The target is a bacterial aromatic amino acid beta-eliminating lyase/threonine aldolase domain-containing protein, possibly just one domain of it.

Target sequence: MLRKHGAEGLRNRLRRDLANAQWLKQQVDAEAHWERVAPVPLQTVCVRYHPPGMSTEQANQHMQNWVQRINESGKAYLTPAMLKQRWMVRVSIGSLLTEREDVTAVWELMKSEARR

Starting minibinder: SPPFDAAAYQAEGDRIVDDTGRGARENFAAGKISREDLDFALEVLVLARKALTELLEETDSNSEVEEFLASMRRNGAILLLT

This is the structural model for those sequences.
């Protein structure tokens, strides 16, 4: 990838990654019980799932469980973080998740696993 | 680990933005990048400064901020390629 297109190729990759991050932000903002818990820092989106009926501690544990399942599956890697005692994950765009279809697949996987 | 110094991190981020912006403007003036490439670079730099400021309001993790600053440097290097 990097050698193939030189400087313009690298710029175009950065443009794509930022657009995909903004797209994912919009999906998260539109989905019930999901929240974006930090600004969209360039190529990453930080998200949390907290359905009704769970305490903060229950939601933290629930997230840890389904995030671990995804990370152990090898289908994606979601980076854990703790902000203000709330467990969350960063979704990083541009390494493993390069095209819109990859980002869509990970978002659908996250929603499917979080509902379990 | 060292105490969290938000002001120092903000200053380093501002330096990265200023240096990258100057380099992009110089490359444009020299005809080495297009106006579209310059405009994109400046837009990314506005977003990066804002994201750093907001990140520093939300975390006290040295490693998280250092990782973001490293990302700013990598993006800056891409924006400066000719």

Every structure and binding outcome here is a computer prediction, based on how a model rates the interface rather than on any measurement.

What does D37A/L80F do to the starting binder? Its D37, in helix 2, forms salt bridges with the target's R11 and R15, though it sits near the like-charged E8. Its L80, in helix 3, only grazes R11.

Result: The pair is predicted to weaken binding. A37 still touches R11 but cannot form salt bridges, and F80 remains marginal. The lost charge pairing is the likely cost, although neither change is tried alone. The starting sequence remains the working design.

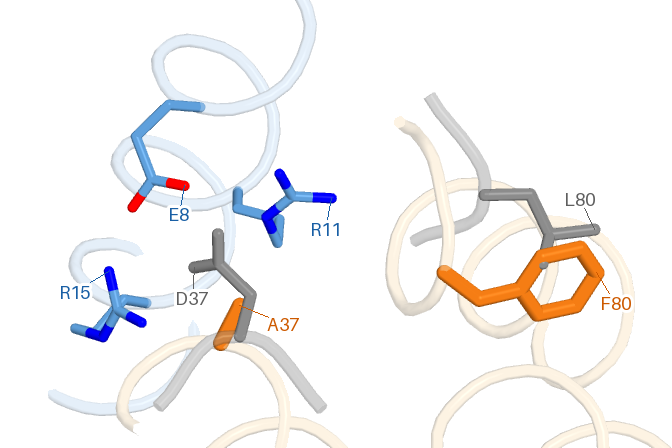
D37A/L80F near target E8, R11 and R15, with old side chains gray, new ones orange and target residues blue. In every panel, a dashed line is a polar contact in that particular model; the discussion ignores those that don't recur across predictions.

How does L81F fare? Binder L81, in the tail after helix 3, rests against target A7 and L10, and its backbone hydrogen-bonds to R11.

Result: Predicted binding is about the same. F81 keeps those contacts and also reaches target R3. The site seems to accept either greasy side chain, and leucine stays.

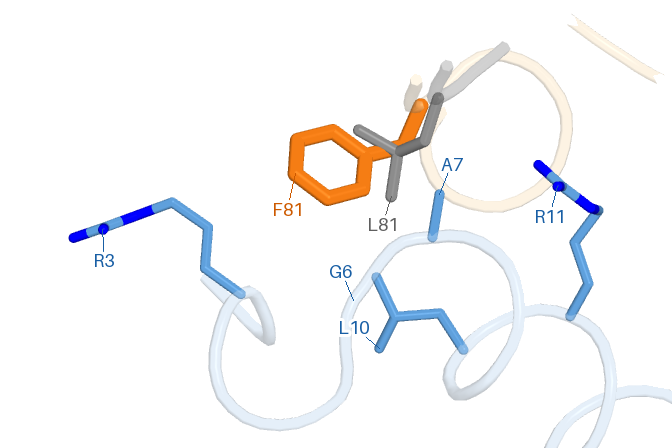
L81F with target R3, A7, L10 and R11.

What about A48L/L55M, both in helix 2? Binder A48 touches target L42, while binder L55 only brushes target P39.

Result: This design ranks lower. L48 still meets L42, M55 settles against P39, and the binder's L47 now reaches L42 too. These contacts don't explain the decline.

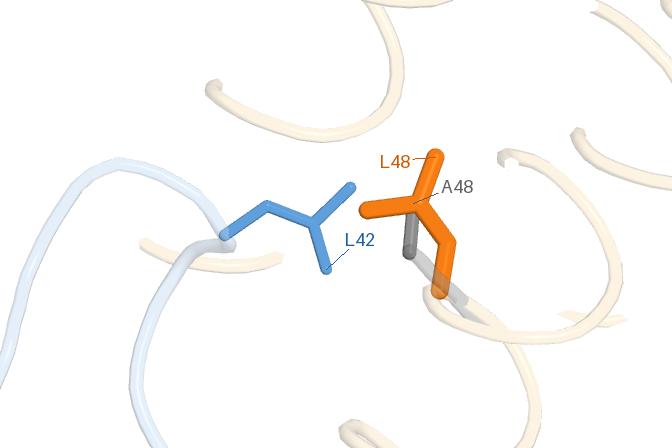
A48L beside target L42.

How do the lysines of F40K/T59K affect things? Binder F40, in helix 2, lies across target L14, R15 and L18. Binder T59, in a loop, makes glancing contact with target L83.

Result: The binder is far less likely to bind, by the model, which finds no reliable placement for it. A positive charge beside target R15 and the leucines is a plausible cause, but K59 may contribute.

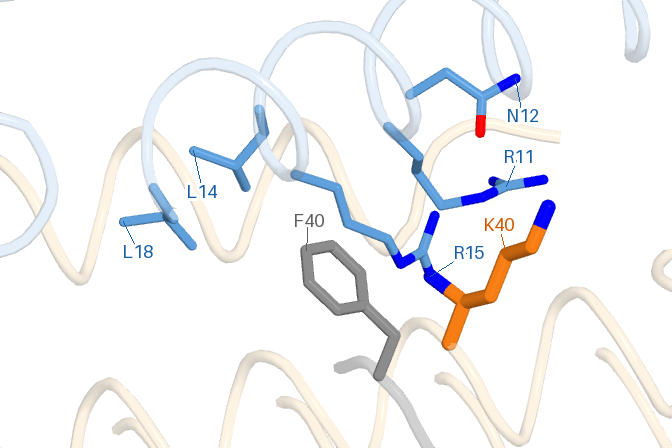
F40K among target R11, L14, R15 and L18.

What happens with I33W/A48L? Binder I33, in the loop before helix 2, skims target R11, and A48 sits against target L42.

Result: The modelled interaction gets much weaker, and the binder's position becomes uncertain. Both new side chains are larger, so crowding is possible. A48L has now appeared in two poorer designs, but never alone.

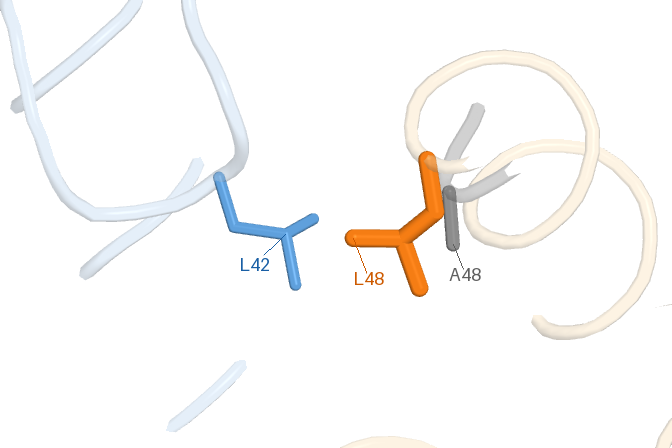
A48L next to target L42.

Where does L79K lead? Binder L79, in helix 3, nestles against target L14.

Result: This single change is predicted to destabilize the complex severely, leaving no trustworthy arrangement. Lysine probably brings a charge into a greasy spot where water cannot easily reach it.

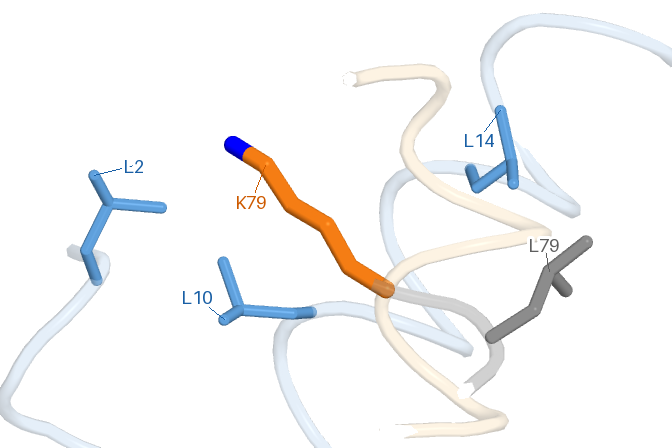
L79K laid onto the earlier design's pose, with target L2, L10 and L14.

And L79Q/L80W? This replaces the same binder leucine that meets target L14, along with its neighbor L80, which hardly reaches target R11.

Result: The design ranks far lower, again without a dependable pose. A polar glutamine may suit the L14 surface poorly, much as lysine seems to, though the bulky tryptophan could share the blame.

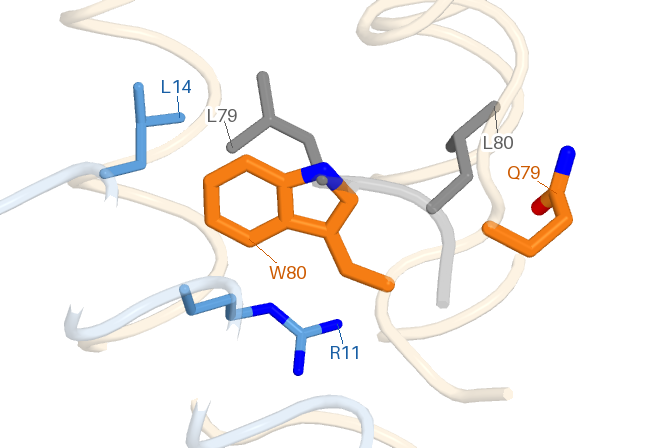
L79Q/L80W laid onto the earlier design's pose, near target R11 and L14.

What does L79V do? It shortens the binder side chain that leans on target L14 while keeping it hydrophobic.

Result: The modelled interaction holds steady. V79 gives up the L14 contact, and its backbone hydrogen-bonds to target R11. Nonpolar character may therefore matter more here than leucine's exact reach. The working design keeps L79.

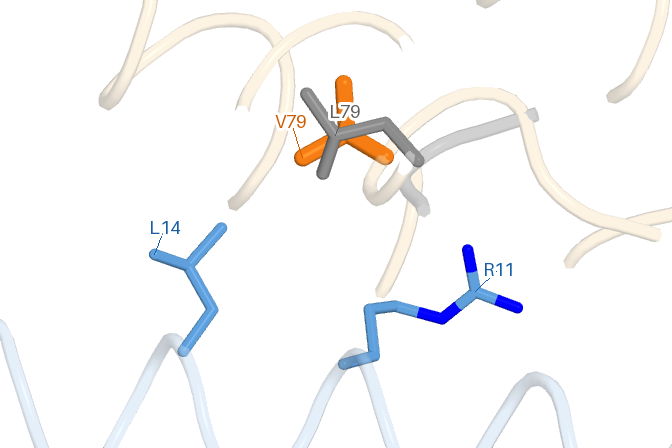
L79V with target R11 and L14.

How does the complex respond to N75Y/L81W? Binder N75, in helix 3, touches target L14 and hydrogen-bonds to Q43. Binder L81 covers target A7 and L10.

Result: A large loss of binding is predicted, and the model cannot settle on a pose. Phenylalanine was tolerated at 81, which casts some suspicion on trading the small, hydrogen-bonding N75 for tyrosine. Tryptophan is bigger than phenylalanine, however, so either change could be responsible.

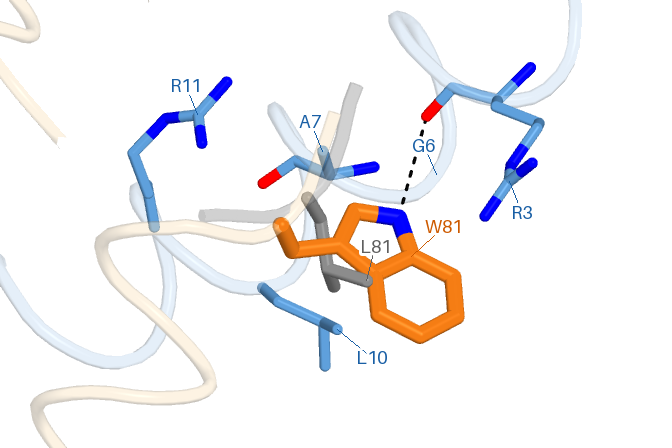
L81W with target R3, A7, L10 and R11.

What comes of F40E/E67W? Binder F40 spans target L14, R15 and L18, and binder E67, in helix 3, forms a salt bridge with target R90.

Result: The pair is predicted to weaken binding sharply. E40 pairs with R15 but leaves both leucines, while W67 lies against target T44 and R90 with no charge to offer. Binder D37 also loses its salt bridge to R11. The new ion pair apparently cannot offset these losses, though the two changes cannot be separated.

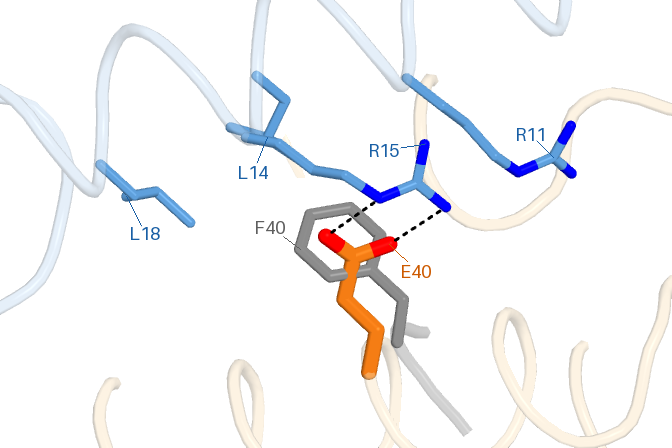
F40E facing target R11, L14, R15 and L18.

What about F40Q/F68M? Besides the binder's F40, with its contacts to target L14, R15 and L18, this replaces F68, which rests on target P41 from helix 3.

Result: The ranking is essentially unchanged, and neither change is kept. Q40 touches R15 and hydrogen-bonds to the backbone of target R11, M68 holds on to P41, and binder D37 loses its salt bridge to R15. So the ring at 40 appears dispensable, at least in this pairing. A neutral side chain may simply be easier to accommodate there than a charged one.

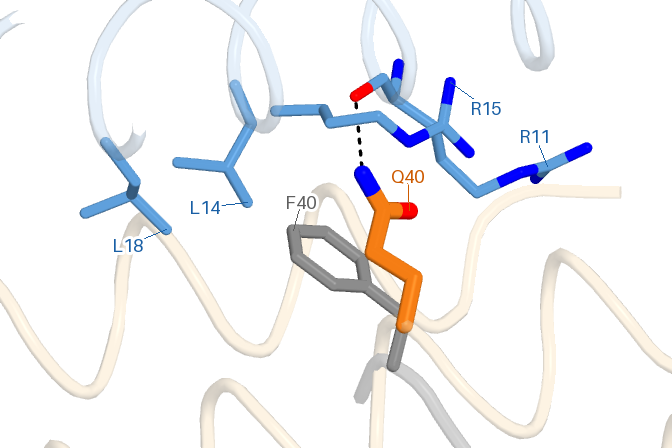
F40Q alongside target R11, L14, R15 and L18.

How does E64F play out? Binder E64, in helix 3, makes a salt bridge with R90, on one of the target's strands.

Result: The change is predicted to strengthen binding. F64 lies against target C46, L83 and M88 while still touching R90. The ring probably covers a hydrophobic patch that glutamate left unused, which seems to be worth more than the salt bridge. The working design now carries E64F.

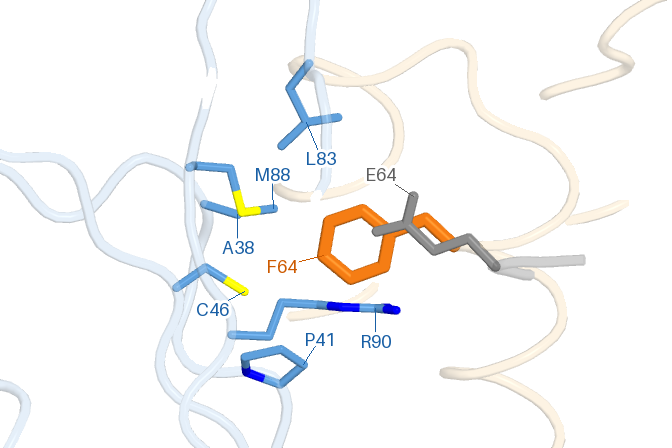
E64F among target C46, L83, M88 and R90.

What does F64L/F68Y do to this working design? Its F64 contacts target C46, L83, M88 and R90, and its F68 now touches both P41 and L42 of the target.

Result: The modelled interaction gets weaker. L64 retains only R90, whereas Y68 keeps the contacts phenylalanine had. That points to leucine being too small to span the patch, although a cost from the tyrosine hydroxyl can't be excluded.

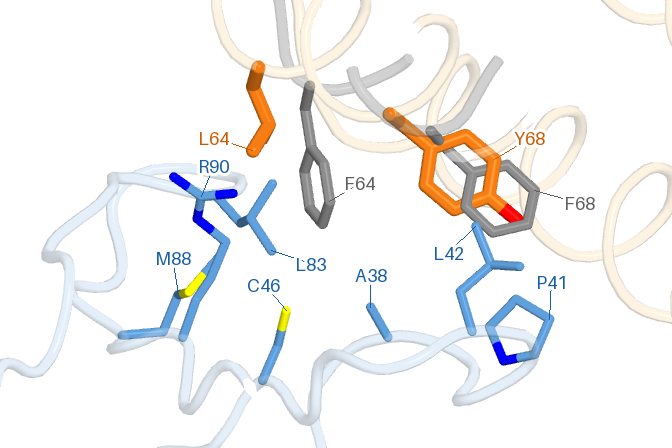
F64L/F68Y with target P41, L42, C46, L83, M88 and R90.

Does S63E make a difference? Binder S63, in helix 3, has no consistent contact with the target.

Result: Predicted binding stays level. E63 is likewise out of contact, which probably explains the indifference, and a salt bridge appearing between binder E58 and target K84 brings no evident gain. Serine is retained.

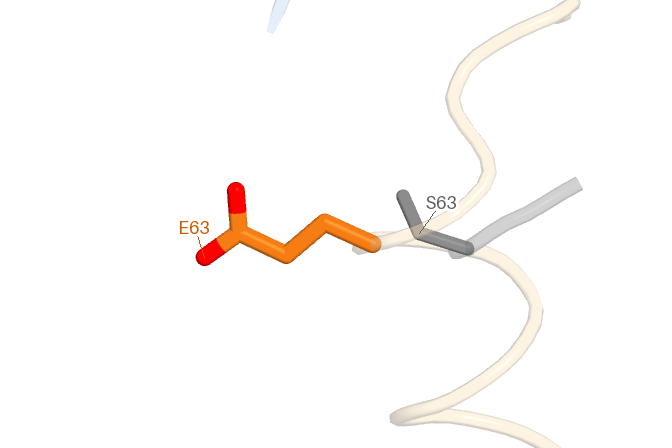
S63E, with no target residue close enough to draw.

What follows from L79G? In the working design, binder L79 presses on target L14 and makes a backbone hydrogen bond to R11.

Result: Binding becomes far less likely, by the model, and no convincing pose emerges. Glycine removes the nonpolar bulk that valine partly preserved, and its flexibility may also loosen the end of helix 3.

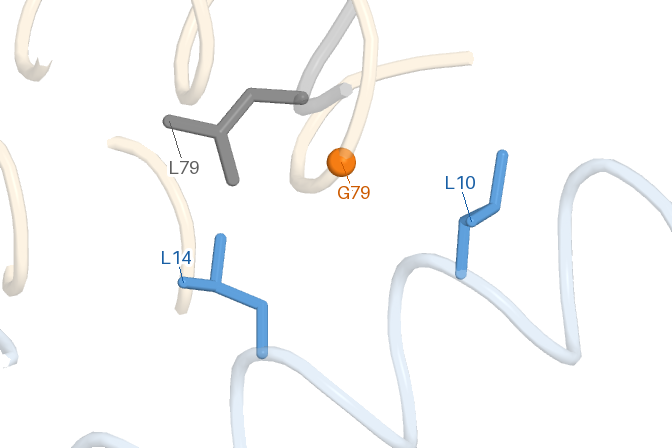
L79G laid onto the earlier design's pose, by target L10 and L14.

How about E54K/E58P, toward the end of helix 2? Binder E54 touches target P39, and binder E58 hovers at the edge of target V37, A38, P39 and K84.

Result: These changes are predicted to destabilize the complex greatly. Neither new residue keeps a steady contact, and the binder also loses the A48 contact with target L42 and the L79 hydrogen bond to target R11. Proline, which lacks the backbone NH a helix relies on, may distort this region, though K54 is not tested separately.

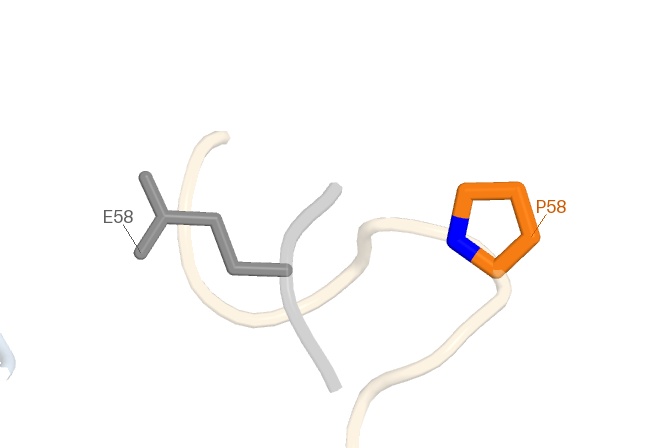
E58P, with the old binder laid onto the new pose and no target residue near enough to draw.

What does E54R do by itself? It reverses the charge of the binder residue lying against target P39.

Result: The design ranks about level and is not adopted. R54 still touches P39, while other contacts reshuffle, with binder L47 and A51 replacing F68 on target P41. A positive charge seems acceptable at 54, which makes proline the likelier culprit in the previous design.

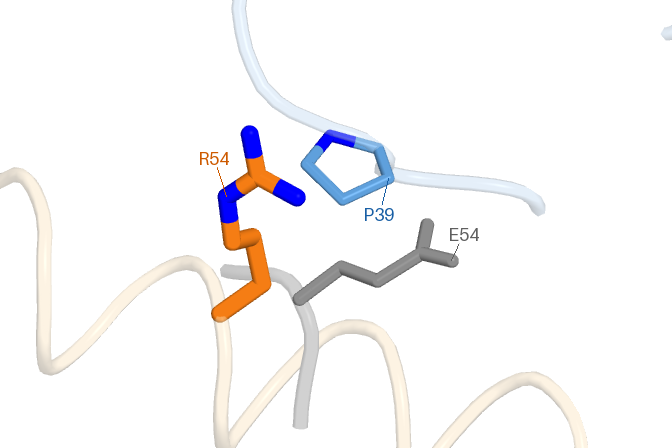
E54R beside target P39.

What happens with L47A/E58Q, both in helix 2? Binder L47 has no lasting target contact, and E58 only skirts target V37, A38, P39 and K84.

Result: This design ranks higher, and both changes join the working design. A47 just grazes target P41, and Q58 is as peripheral as glutamate was. Elsewhere, binder E36 gains a backbone hydrogen bond with target R15, A51 meets P41, and N75 shifts from L14 to L42. The binder's A48 and E54 lose their contacts with L42 and P39, respectively. Helix 2 may be seating a little differently, but the contacts give no clear explanation, and neither change can be credited alone.

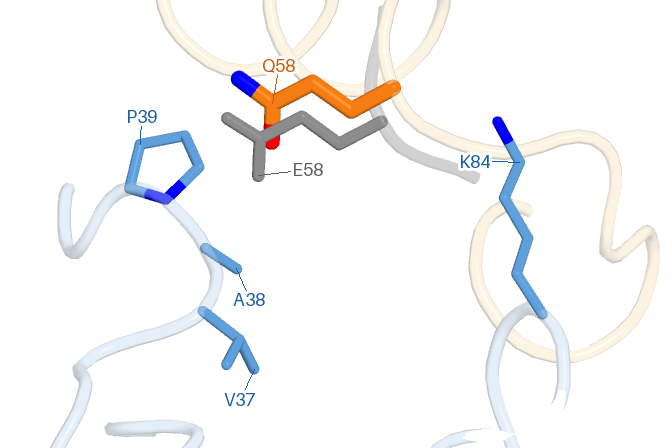
L47A/E58Q is represented by its E58Q change, near target V37, A38, P39 and K84.

The best design overall carries L47A/E58Q/E64F. It ranks far above the starting binder, and its predicted interface is a confident one.

Final sequence: SPPFDAAAYQAEGDRIVDDTGRGARENFAAGKISREDLDFALEVLVAARKALTELLEQTDSNSFVEEFLASMRRNGAILLLT

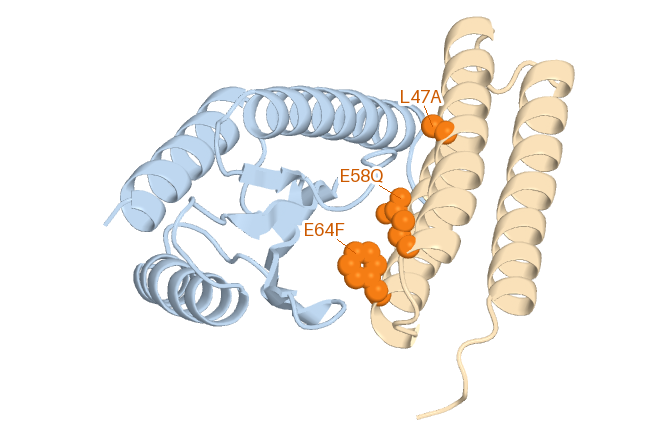
The whole final complex, target pale blue and binder pale orange, with side chains that differ from the start as orange spheres.

For this target, the predictions favor a binder that covers hydrophobic surface on both its helices and its strands. On the strands, they favor phenylalanine at binder position 64, against target C46, M88 and R90, over glutamate and probably over leucine. On the neighboring target loop around P39, P41 and L42, the binder's small A51 and its F68 make nonpolar contacts, while N75 hydrogen-bonds to Q43.

Along the target's helical face, binder I78, L79 and L81 cover A7, L10 and L14. Position 79 needs a nonpolar side chain such as leucine or valine, and 81 accepts leucine or phenylalanine. Binder F40 covers target L14, R15 and L18, though glutamine passed in one pairing, and an acid at 37 complements target R11 and R15.

The clearest things to avoid are lysine and glycine at binder position 79. On the less certain evidence of paired changes, the predictions also disfavor glutamine at 79, a charge at 40, losing the acid at 37, extra bulk at 48 or 75, and proline at 58.